The target is a nuclear transport factor 2 family protein from Streptomyces: MAETDAAVREAIECELRLLAPEVRRSPELLGSLLHPQFTEFGYSGRRWNRESIVAELTERPVPVRPVTTTGMQGVRLADDLVHLTFDTDHNGRLAHRSSLWRRTGDGWLLWFHQATPFRRPQE

The starting design is an 89-residue minibinder: GKSLEEKAEEIKAQLEAMVEKYGKETKNFSKAEKEKAKNKYLDKLFAQIVKSVEKLAEEMNLSDAQMEKLFDKFDELVEKGLMEKLFGN

Predicted starting complex, target first:
Amino acid sequence: MAETDAAVREAIECELRLLAPEVRRSPELLGSLLHPQFTEFGYSGRRWNRESIVAELTERPVPVRPVTTTGMQGVRLADDLVHLTFDTDHNGRLAHRSSLWRRTGDGWLLWFHQATPFRRPQE
Amino acid sequence: GKSLEEKAEEIKAQLEAMVEKYGKETKNFSKAEKEKAKNKYLDKLFAQIVKSVEKLAEEMNLSDAQMEKLFDKFDELVEKGLMEKLFGN
């Protein structure tokens, strides 16, 4: 069985949707992807919940260039739980990222996210 | 020594000088040529922002929250400044 788990594929699609500019500009769309009990440890080390992260991201200017993602990997930890890890590059600011997606009803909601900033090795 | 605000103003001035230089380099470019150059210049400007803010943060033991505010400020500065120099009239 070498095929990717459908739950993992679905969670990855949801994660990429969070990064889409049209979602980032819409409190309604962004909030609809977040679990009511969502927690994030953000890039700056702040703790966020659903309401505070939606307010913060929608007040922030949308970047001229899209965030790029690399190294996306997922593991289904339970019937209703997927763990994703990936890296982002946001205007040269790099982070390792971890997301827990929970299946709720017919869809997936982000339960937890953490960003860990890192620096490119000096050249 | 210099305050955080004074050091941040020095970084701002350096970024503004880079934007000014890029405006001069592209003065006679067509609109299509300016569009092509835009991403190259933004790459250089963002790389400079990261280098400068990380150095400042190390020198002054800035928190990640302070660094994020500086990144947001300088990203906006260079994005608006470069767009105005390339396409502003």
């Amino acid at each position: 069985m070498a095929e990717t788990d459908a739950a993992v594929r679905e969670a990855i699609e949801c994660e990429l949707r969070l990064l889409a500019p049209e979602v980032r500009r819409s409190p309604e769309l962004l909030g609809s992807l977040l679990h009511p009990q969502f927690t994030e440890f953000g890039y700056s080390g702040r703790r966020w919940n659903r309401e505070s992260i939606v307010a913060e991201l929608t007040e922030r200017p949308v970047p001229v260039r899209p965030v790029t993602t690399t190294g996306m990997q997922g593991v289904r930890l339970a019937d209703d739980l997927v763990h994703l890890t990936f890296d982002t590059d946001h205007n040269g600011r790099l982070a390792h990222r971890s997301s827990l997606w929970r299946r709720t009803g017919d869809g997936w909601l982000l339960w937890f996210h953490q960003a860990t900033p890192f620096r490119r090795p000096q050249e | 020594g210099k305050s955080l605000e004074e050091k941040a103003e020095e970084i701002k001035a350096q970024l503004e000088a880079m934007v000014e230089k890029y405006g001069k380099e592209t003065k006679n470019f067509s609109k299509a040529e300016k569009e092509k150059a835009k991403n190259k210049y933004l790459d250089k400007l963002f790389a400079q922002i990261v280098k400068s803010v990380e150095k400042l943060a190390e020198e002054m033991n800035l928190s990640d929250a302070q660094m994020e505010k500086l990144f947001d400020k300088f990203d906006e500065l260079v994005e608006k400044g470069l767009m105005e120099k390339l396409f502003g009239n």

The site on the target is mostly loops and is rich in arginine. One stretch carries Arg60, Val64 and Arg65, and another runs through Asn91 and Gly92 to Arg93 on a strand. Ser44, Glu56 and Arg119 also border the binder, which faces the site with its second and third helices.

All structures and binding effects here are model predictions, so experiments might tell a different story. Each variant is made from, and compared with, the best design so far.

## Variant 1: position 46

Serine goes in place of Phe46, a helix 2 residue that rests against the target's Arg65 and Asn91. Predicted binding is essentially unchanged, and the starting design stays. The serine still touches Asn91 and hydrogen bonds to Arg65, which may make up for the lost ring.

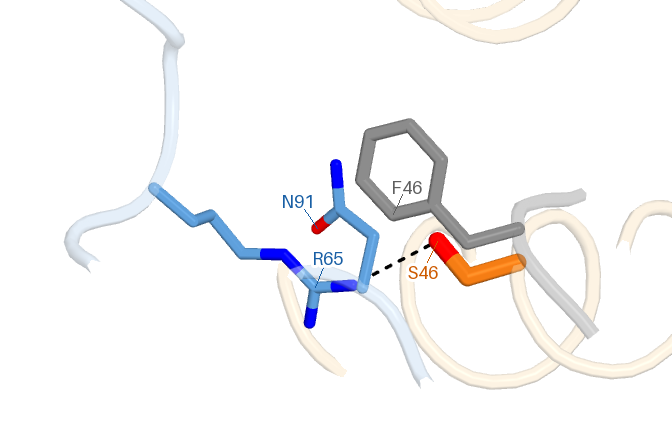
Serine in place of Phe46 near the target's Arg65 and Asn91, with the old side chain gray, the new one orange and target residues blue. Throughout, dashed lines are the polar contacts of just the one model drawn; the text follows the consensus of the predictions, so the two can differ.

## Variant 2: positions 42 and 71

This variant has glutamate in place of Leu42 and glutamine in place of Phe71, which lie against the target's Arg65 and Arg93, respectively. It is predicted to bind more weakly and is dropped. No reliable pose emerges. Losing nonpolar cover for the arginines may be the problem, but neither substitution can be singled out.

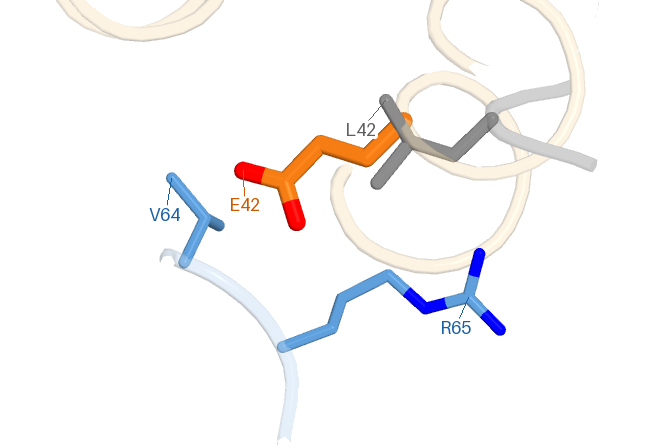
Glutamate in place of Leu42, beside the target's Val64 and Arg65.

## Variant 3: positions 46 and 72

Leucine in place of Phe46 comes with glycine in place of Asp72. The ring touches the target's Arg65 and Asn91, while the aspartate forms a salt bridge with its Arg60. Predicted binding is reduced, so neither is kept. The binder's placement is uncertain, leaving no contacts to interpret, though glycine could loosen helix 3.

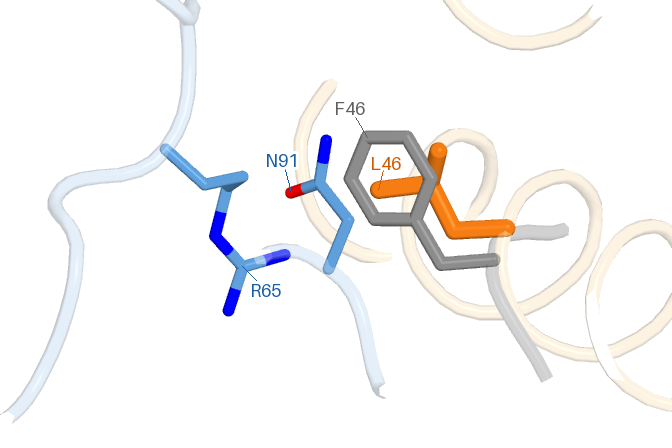
Leucine in place of Phe46, with the target's Arg65 and Asn91.

## Variant 4: position 50

On helix 2, asparagine goes in place of Val50, which sits against the target's Gly92. The modelled interface improves, making this the best design so far. Asn50 hydrogen bonds to the backbone of the target's Asn91 and to Arg93, and also lies against that arginine. An amide probably suits this spot because it can pair with polar groups that valine can only cover.

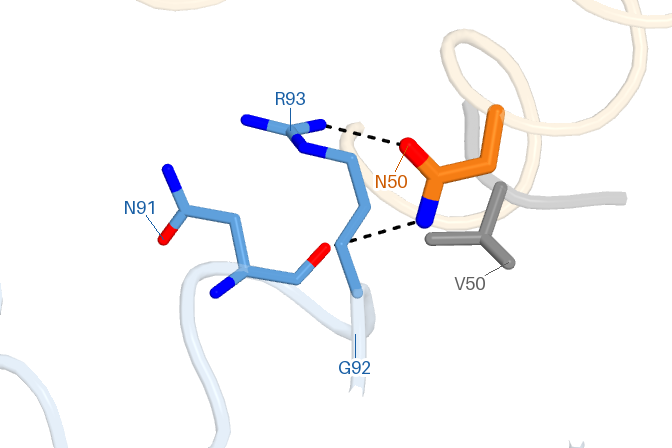
Asparagine in place of Val50, facing the target's Asn91, Gly92 and Arg93.

## Variant 5: positions 38 and 71

Leucine goes in place of Lys38, which has no lasting target contact, and tyrosine in place of Phe71, which leans on the target's Arg93. The variant is predicted to bind more tightly, and both substitutions carry forward. Leu38 grazes the target's Val64, Tyr71 stays against Arg93, and the binder's Asn39 gains a backbone hydrogen bond to the target's Arg65. Helix 2 may sit better against that loop, though either substitution could be responsible.

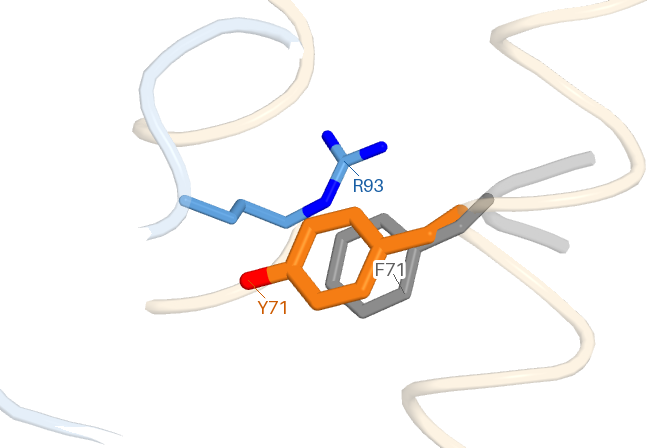
Tyrosine in place of Phe71, next to the target's Arg93.

## Variant 6: positions 58 and 79

Here aspartate is in place of Glu58 and threonine in place of Glu79. Glu58 has no steady partner, whereas Glu79 touches the target's Val64 and hydrogen bonds to its backbone. The pair is inferior by the score and is set aside. Thr79 still touches Val64 but lacks the hydrogen bond, perhaps because it is too short. The binder's Asn39 also loses its bond to the target's Arg65, and Glu68 its packing against the target's Ser44.

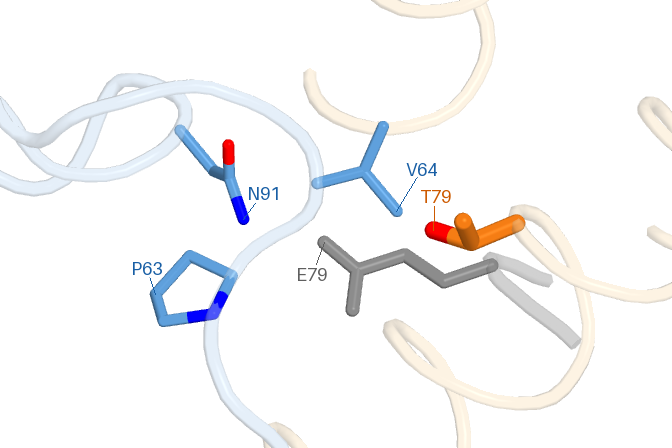
Threonine in place of Glu79, near the target's Pro63, Val64 and Asn91.

## Variant 7: positions 46 and 75

Isoleucine in place of Phe46 is paired with glycine in place of Asp75. Phe46 touches the target's Asn91, while Asp75 hydrogen bonds to that residue and forms a salt bridge with the target's Arg93. Predicted binding is greatly reduced, and the variant is discarded. It has no dependable pose. Losing the aspartate's polar contacts is a plausible cause, but glycine's flexibility or the branched isoleucine could contribute.

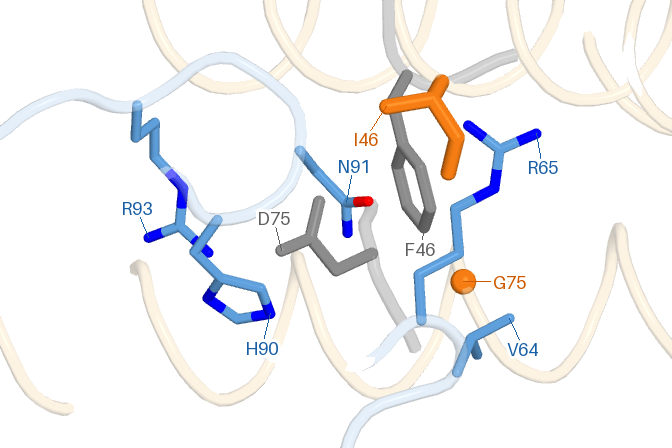
Isoleucine in place of Phe46 and glycine in place of Asp75, with the target's Val64, Arg65, His90, Asn91 and Arg93.

## Variant 8: positions 75 and 79

Leucines go in place of Asp75, the partner of the target's Asn91 and Arg93, and Glu79, which bonds to the backbone of its Val64. This variant is predicted to bind far more weakly and is not kept. It cannot be placed with confidence. Leucine side chains form neither hydrogen bonds nor salt bridges, so helix 3 probably loses its polar anchoring.

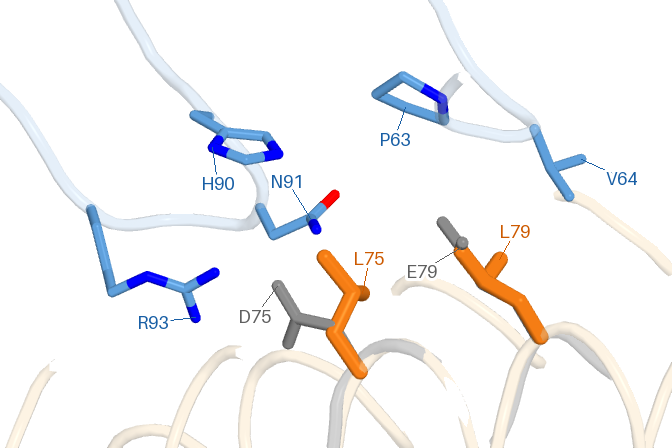
Leucines in place of Asp75 and Glu79, laid onto the earlier design's pose near the target's Pro63, Val64, His90, Asn91 and Arg93.

## Variant 9: positions 39 and 46

Methionine goes in place of Asn39, which has a backbone hydrogen bond to the target's Arg65, and glutamine in place of Phe46, which touches the target's Asn91. The modelled interface deteriorates sharply, and both are rejected. Met39 keeps the backbone bond, and Gln46 touches Asn91 and hydrogen bonds to it and Arg65. The binder's Leu42 comes away from Arg65, but the contacts hardly explain so large a drop.

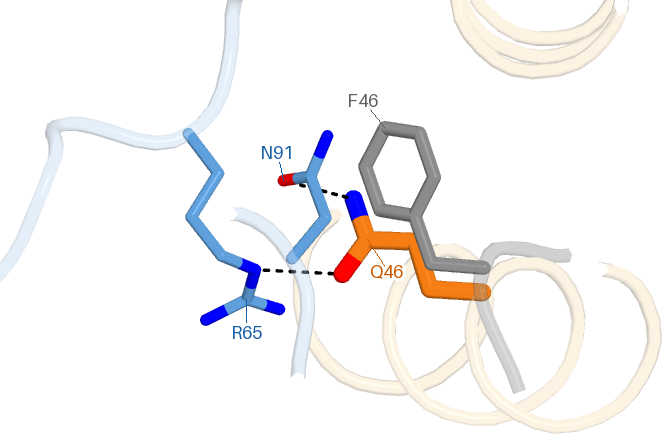
Glutamine in place of Phe46, beside the target's Arg65 and Asn91.

## Variant 10: position 46

Now glutamine in place of Phe46 stands alone, removing the ring that meets the target's Asn91. It is far inferior by the score, so phenylalanine stays. Gln46 again hydrogen bonds to Arg65 and Asn91, but the binder loses Asn39's bond to Arg65 and a salt bridge from Glu68 to the target's Arg60. Glutamine may shift the fit unfavorably. Since serine is tolerated in the starting design, polarity alone is an unlikely explanation.

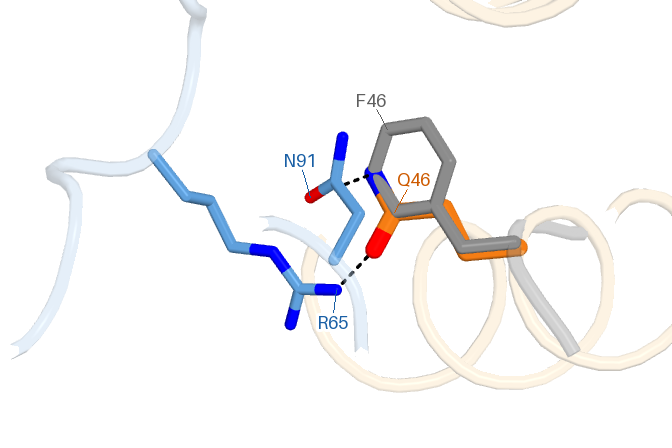
Glutamine in place of Phe46, shown with the target's Arg65 and Asn91.

## Variant 11: position 38

Glutamate goes in place of Leu38, which only brushes the target's Val64. Predicted binding is reduced, and leucine is retained. Glu38 finds no steady partner, and the hydrogen bonds from the binder's Asn39 and Glu79 to the target's Arg65 and Val64 disappear. Leucine's light nonpolar touch may help hold those residues against the loop.

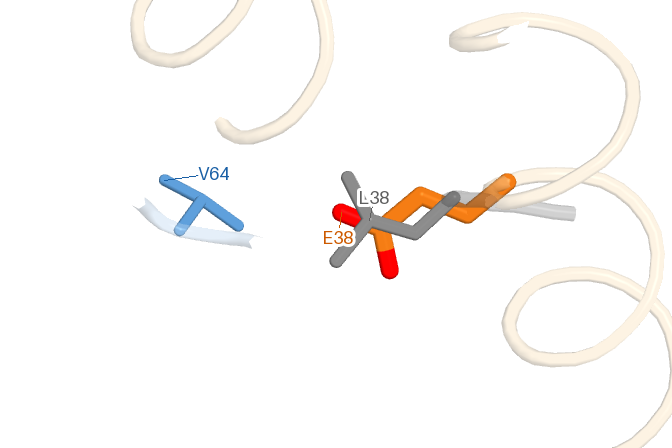
Glutamate in place of Leu38, near the target's Val64.

## Variant 12: position 39

This variant puts phenylalanine in place of Asn39, whose contact is the backbone hydrogen bond to the target's Arg65. It is predicted to bind more tightly and becomes the best design so far. Phe39 spreads across the target's Val64, Arg65 and Pro66. That broad packing seems to outweigh losing both the hydrogen bond and the contact between the binder's Leu42 and Arg65.

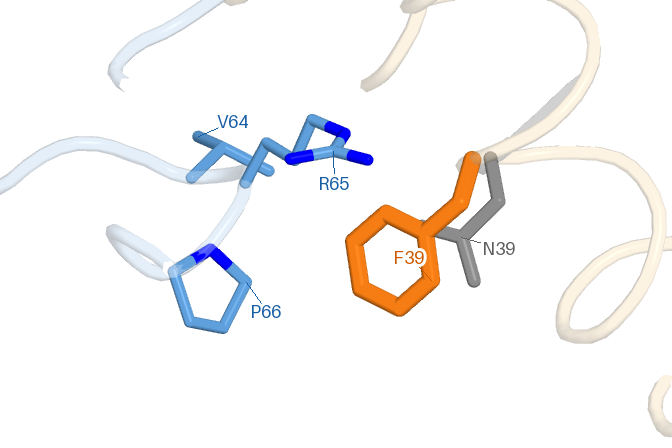
Phenylalanine in place of Asn39, with the target's Val64, Arg65 and Pro66.

## Variant 13: positions 39 and 71

Glutamate goes in place of Phe39, which covers the target's Val64 through Pro66, and phenylalanine in place of Tyr71, which lies on its Arg93. Predicted binding is much reduced, so neither carries forward. Glu39 forms a salt bridge with Arg65, and Phe71 still meets Arg93. Among other shifts, the binder's Glu68 nears the target's like-charged Glu56. The new salt bridge may be a poor trade for the ring's packing, although losing tyrosine's hydroxyl could also matter.

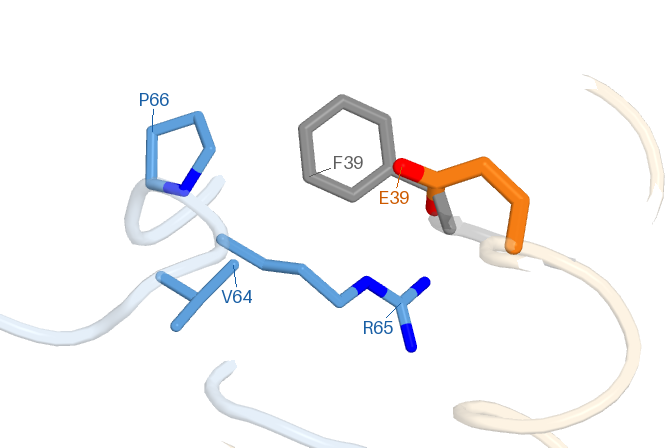
Glutamate in place of Phe39, facing the target's Val64, Arg65 and Pro66.

## Variant 14: position 54

Leucine goes in place of Glu54, which forms a salt bridge with the target's Arg119. Predicted binding is about the same, and glutamate stays. Leu54 makes only glancing contact with Arg119, suggesting that the salt bridge adds little, as is common for charge pairs exposed to water.

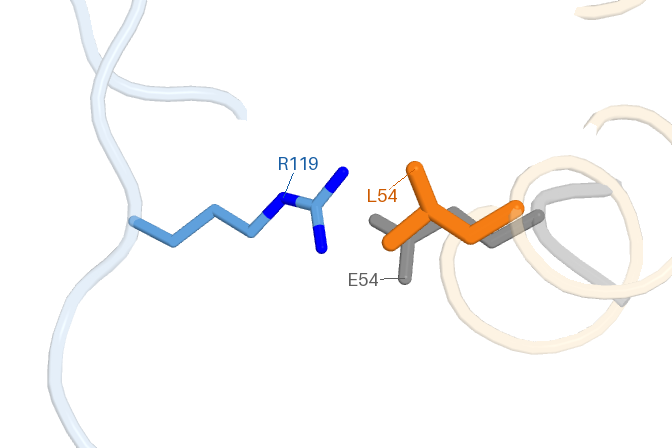
Leucine in place of Glu54, next to the target's Arg119.

## Variant 15: position 43

Isoleucine goes in place of Asp43, which lies against the target's Arg65 and forms a salt bridge with it. The modelled interface deteriorates severely, and the substitution is dropped. No trustworthy pose remains, but this lone change suggests that pairing with Arg65 is important for seating helix 2. Isoleucine offers bulk without a countercharge.

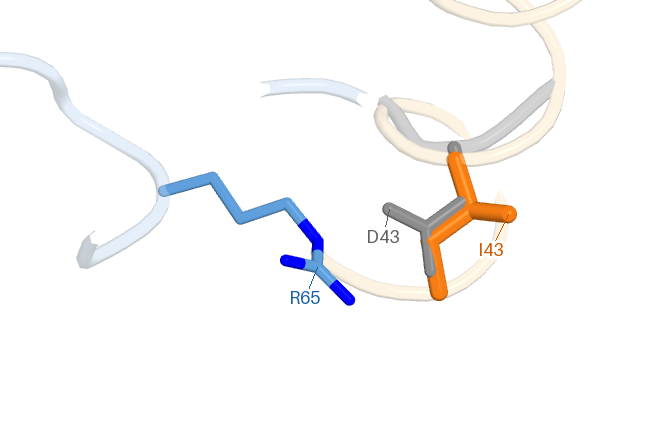
Isoleucine in place of Asp43, laid onto the earlier design's pose beside the target's Arg65.

## Variant 16: positions 64 and 72

On helix 3, glycine goes in place of Asp64, which touches the target's Ser44, and asparagine in place of Asp72, the salt-bridge partner of its Arg60. Predicted binding is improved, and both are kept. Gly64 scarcely reaches Ser44, Asn72 rests on Arg60 and hydrogen bonds to the target's Glu56, and the binder's Glu76 now meets the target's Pro61. Less negative charge near Glu56 may help, though the two substitutions cannot be separated.

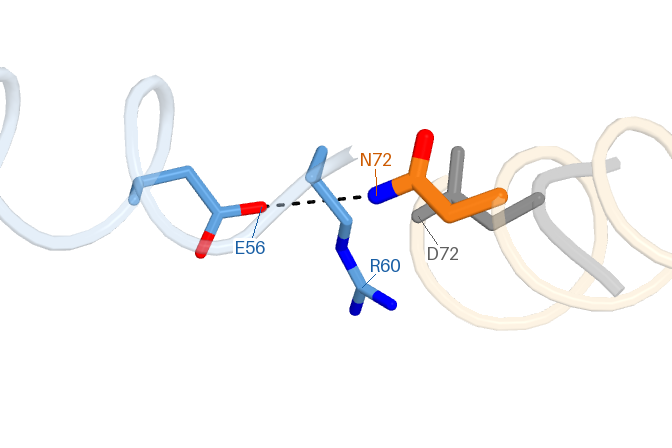
Asparagine in place of Asp72, with the target's Glu56 and Arg60.

## Variant 17: position 75

Glutamine goes in place of Asp75, which hydrogen bonds to the target's Asn91 and pairs with its Arg93. The variant is predicted to bind more weakly, so aspartate stays. Gln75 only skims the target's Pro61, Pro63 and Asn91. In the binder, Phe39 gains a backbone hydrogen bond to the target's Arg65, but Phe46 leaves that arginine and Asn50 loses its bond to Arg93. A short, charged side chain seems to fit here better than a longer, neutral one.

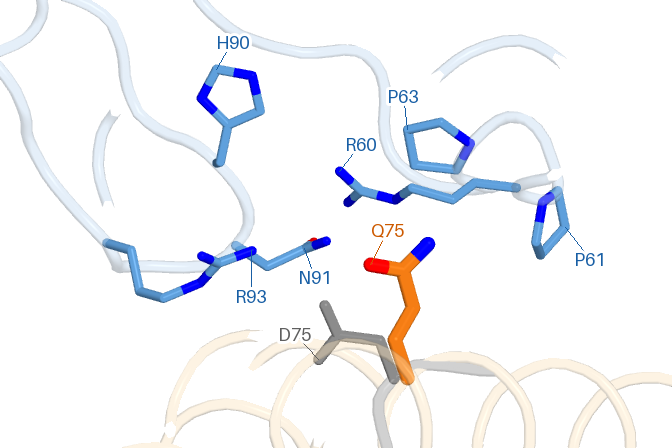
Glutamine in place of Asp75, among the target's Arg60, Pro61, Pro63, His90, Asn91 and Arg93.

## What the predictions favor

The best design overall is variant 16, which is predicted to bind far more tightly than the start: GKSLEEKAEEIKAQLEAMVEKYGKETKNFSKAEKEKALFKYLDKLFAQINKSVEKLAEEMNLSGAQMEKLYNKFDELVEKGLMEKLFGN

It differs from the starting design by Leu38, Phe39, Asn50, Gly64, Tyr71 and Asn72, and its modelled interface is a confident one.

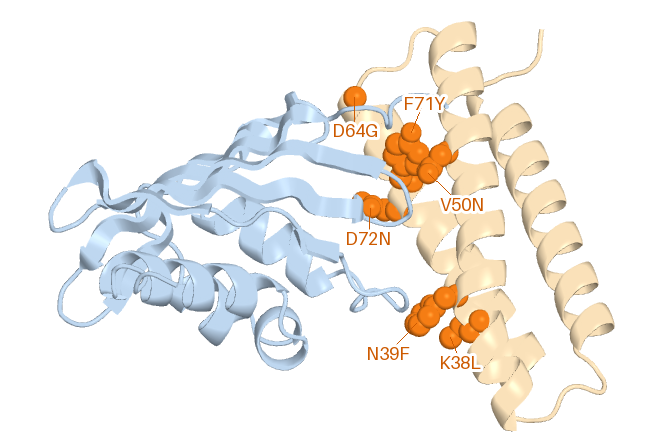
The whole final complex, with the target pale blue, the binder pale orange and side chains that differ from the start as orange spheres.

Around the target's Val64, Arg65 and Pro66, the predictions favor nonpolar packing alongside well-placed acids: an aromatic ring at binder position 39, leucine at 38 and probably 42, aspartate at 43 to pair with Arg65, and probably glutamate at 79 to reach the backbone of Val64.

Around the target's Asn91 and Arg93, they favor short polar side chains, Asn50 and Asp75, with an aromatic ring at 71 as likely support. Near the target's Glu56 and Arg60, a neutral amide at 72 does well, at least together with Gly64. The salt bridge from the binder's Glu54 appears dispensable.

The predictions argue against removing the acids at 43 and 75, putting glutamate at 38, or putting glutamine in place of Phe46. They also caution against trading aromatic packing for a new hydrogen bond or salt bridge, which here at best leaves predicted binding unchanged.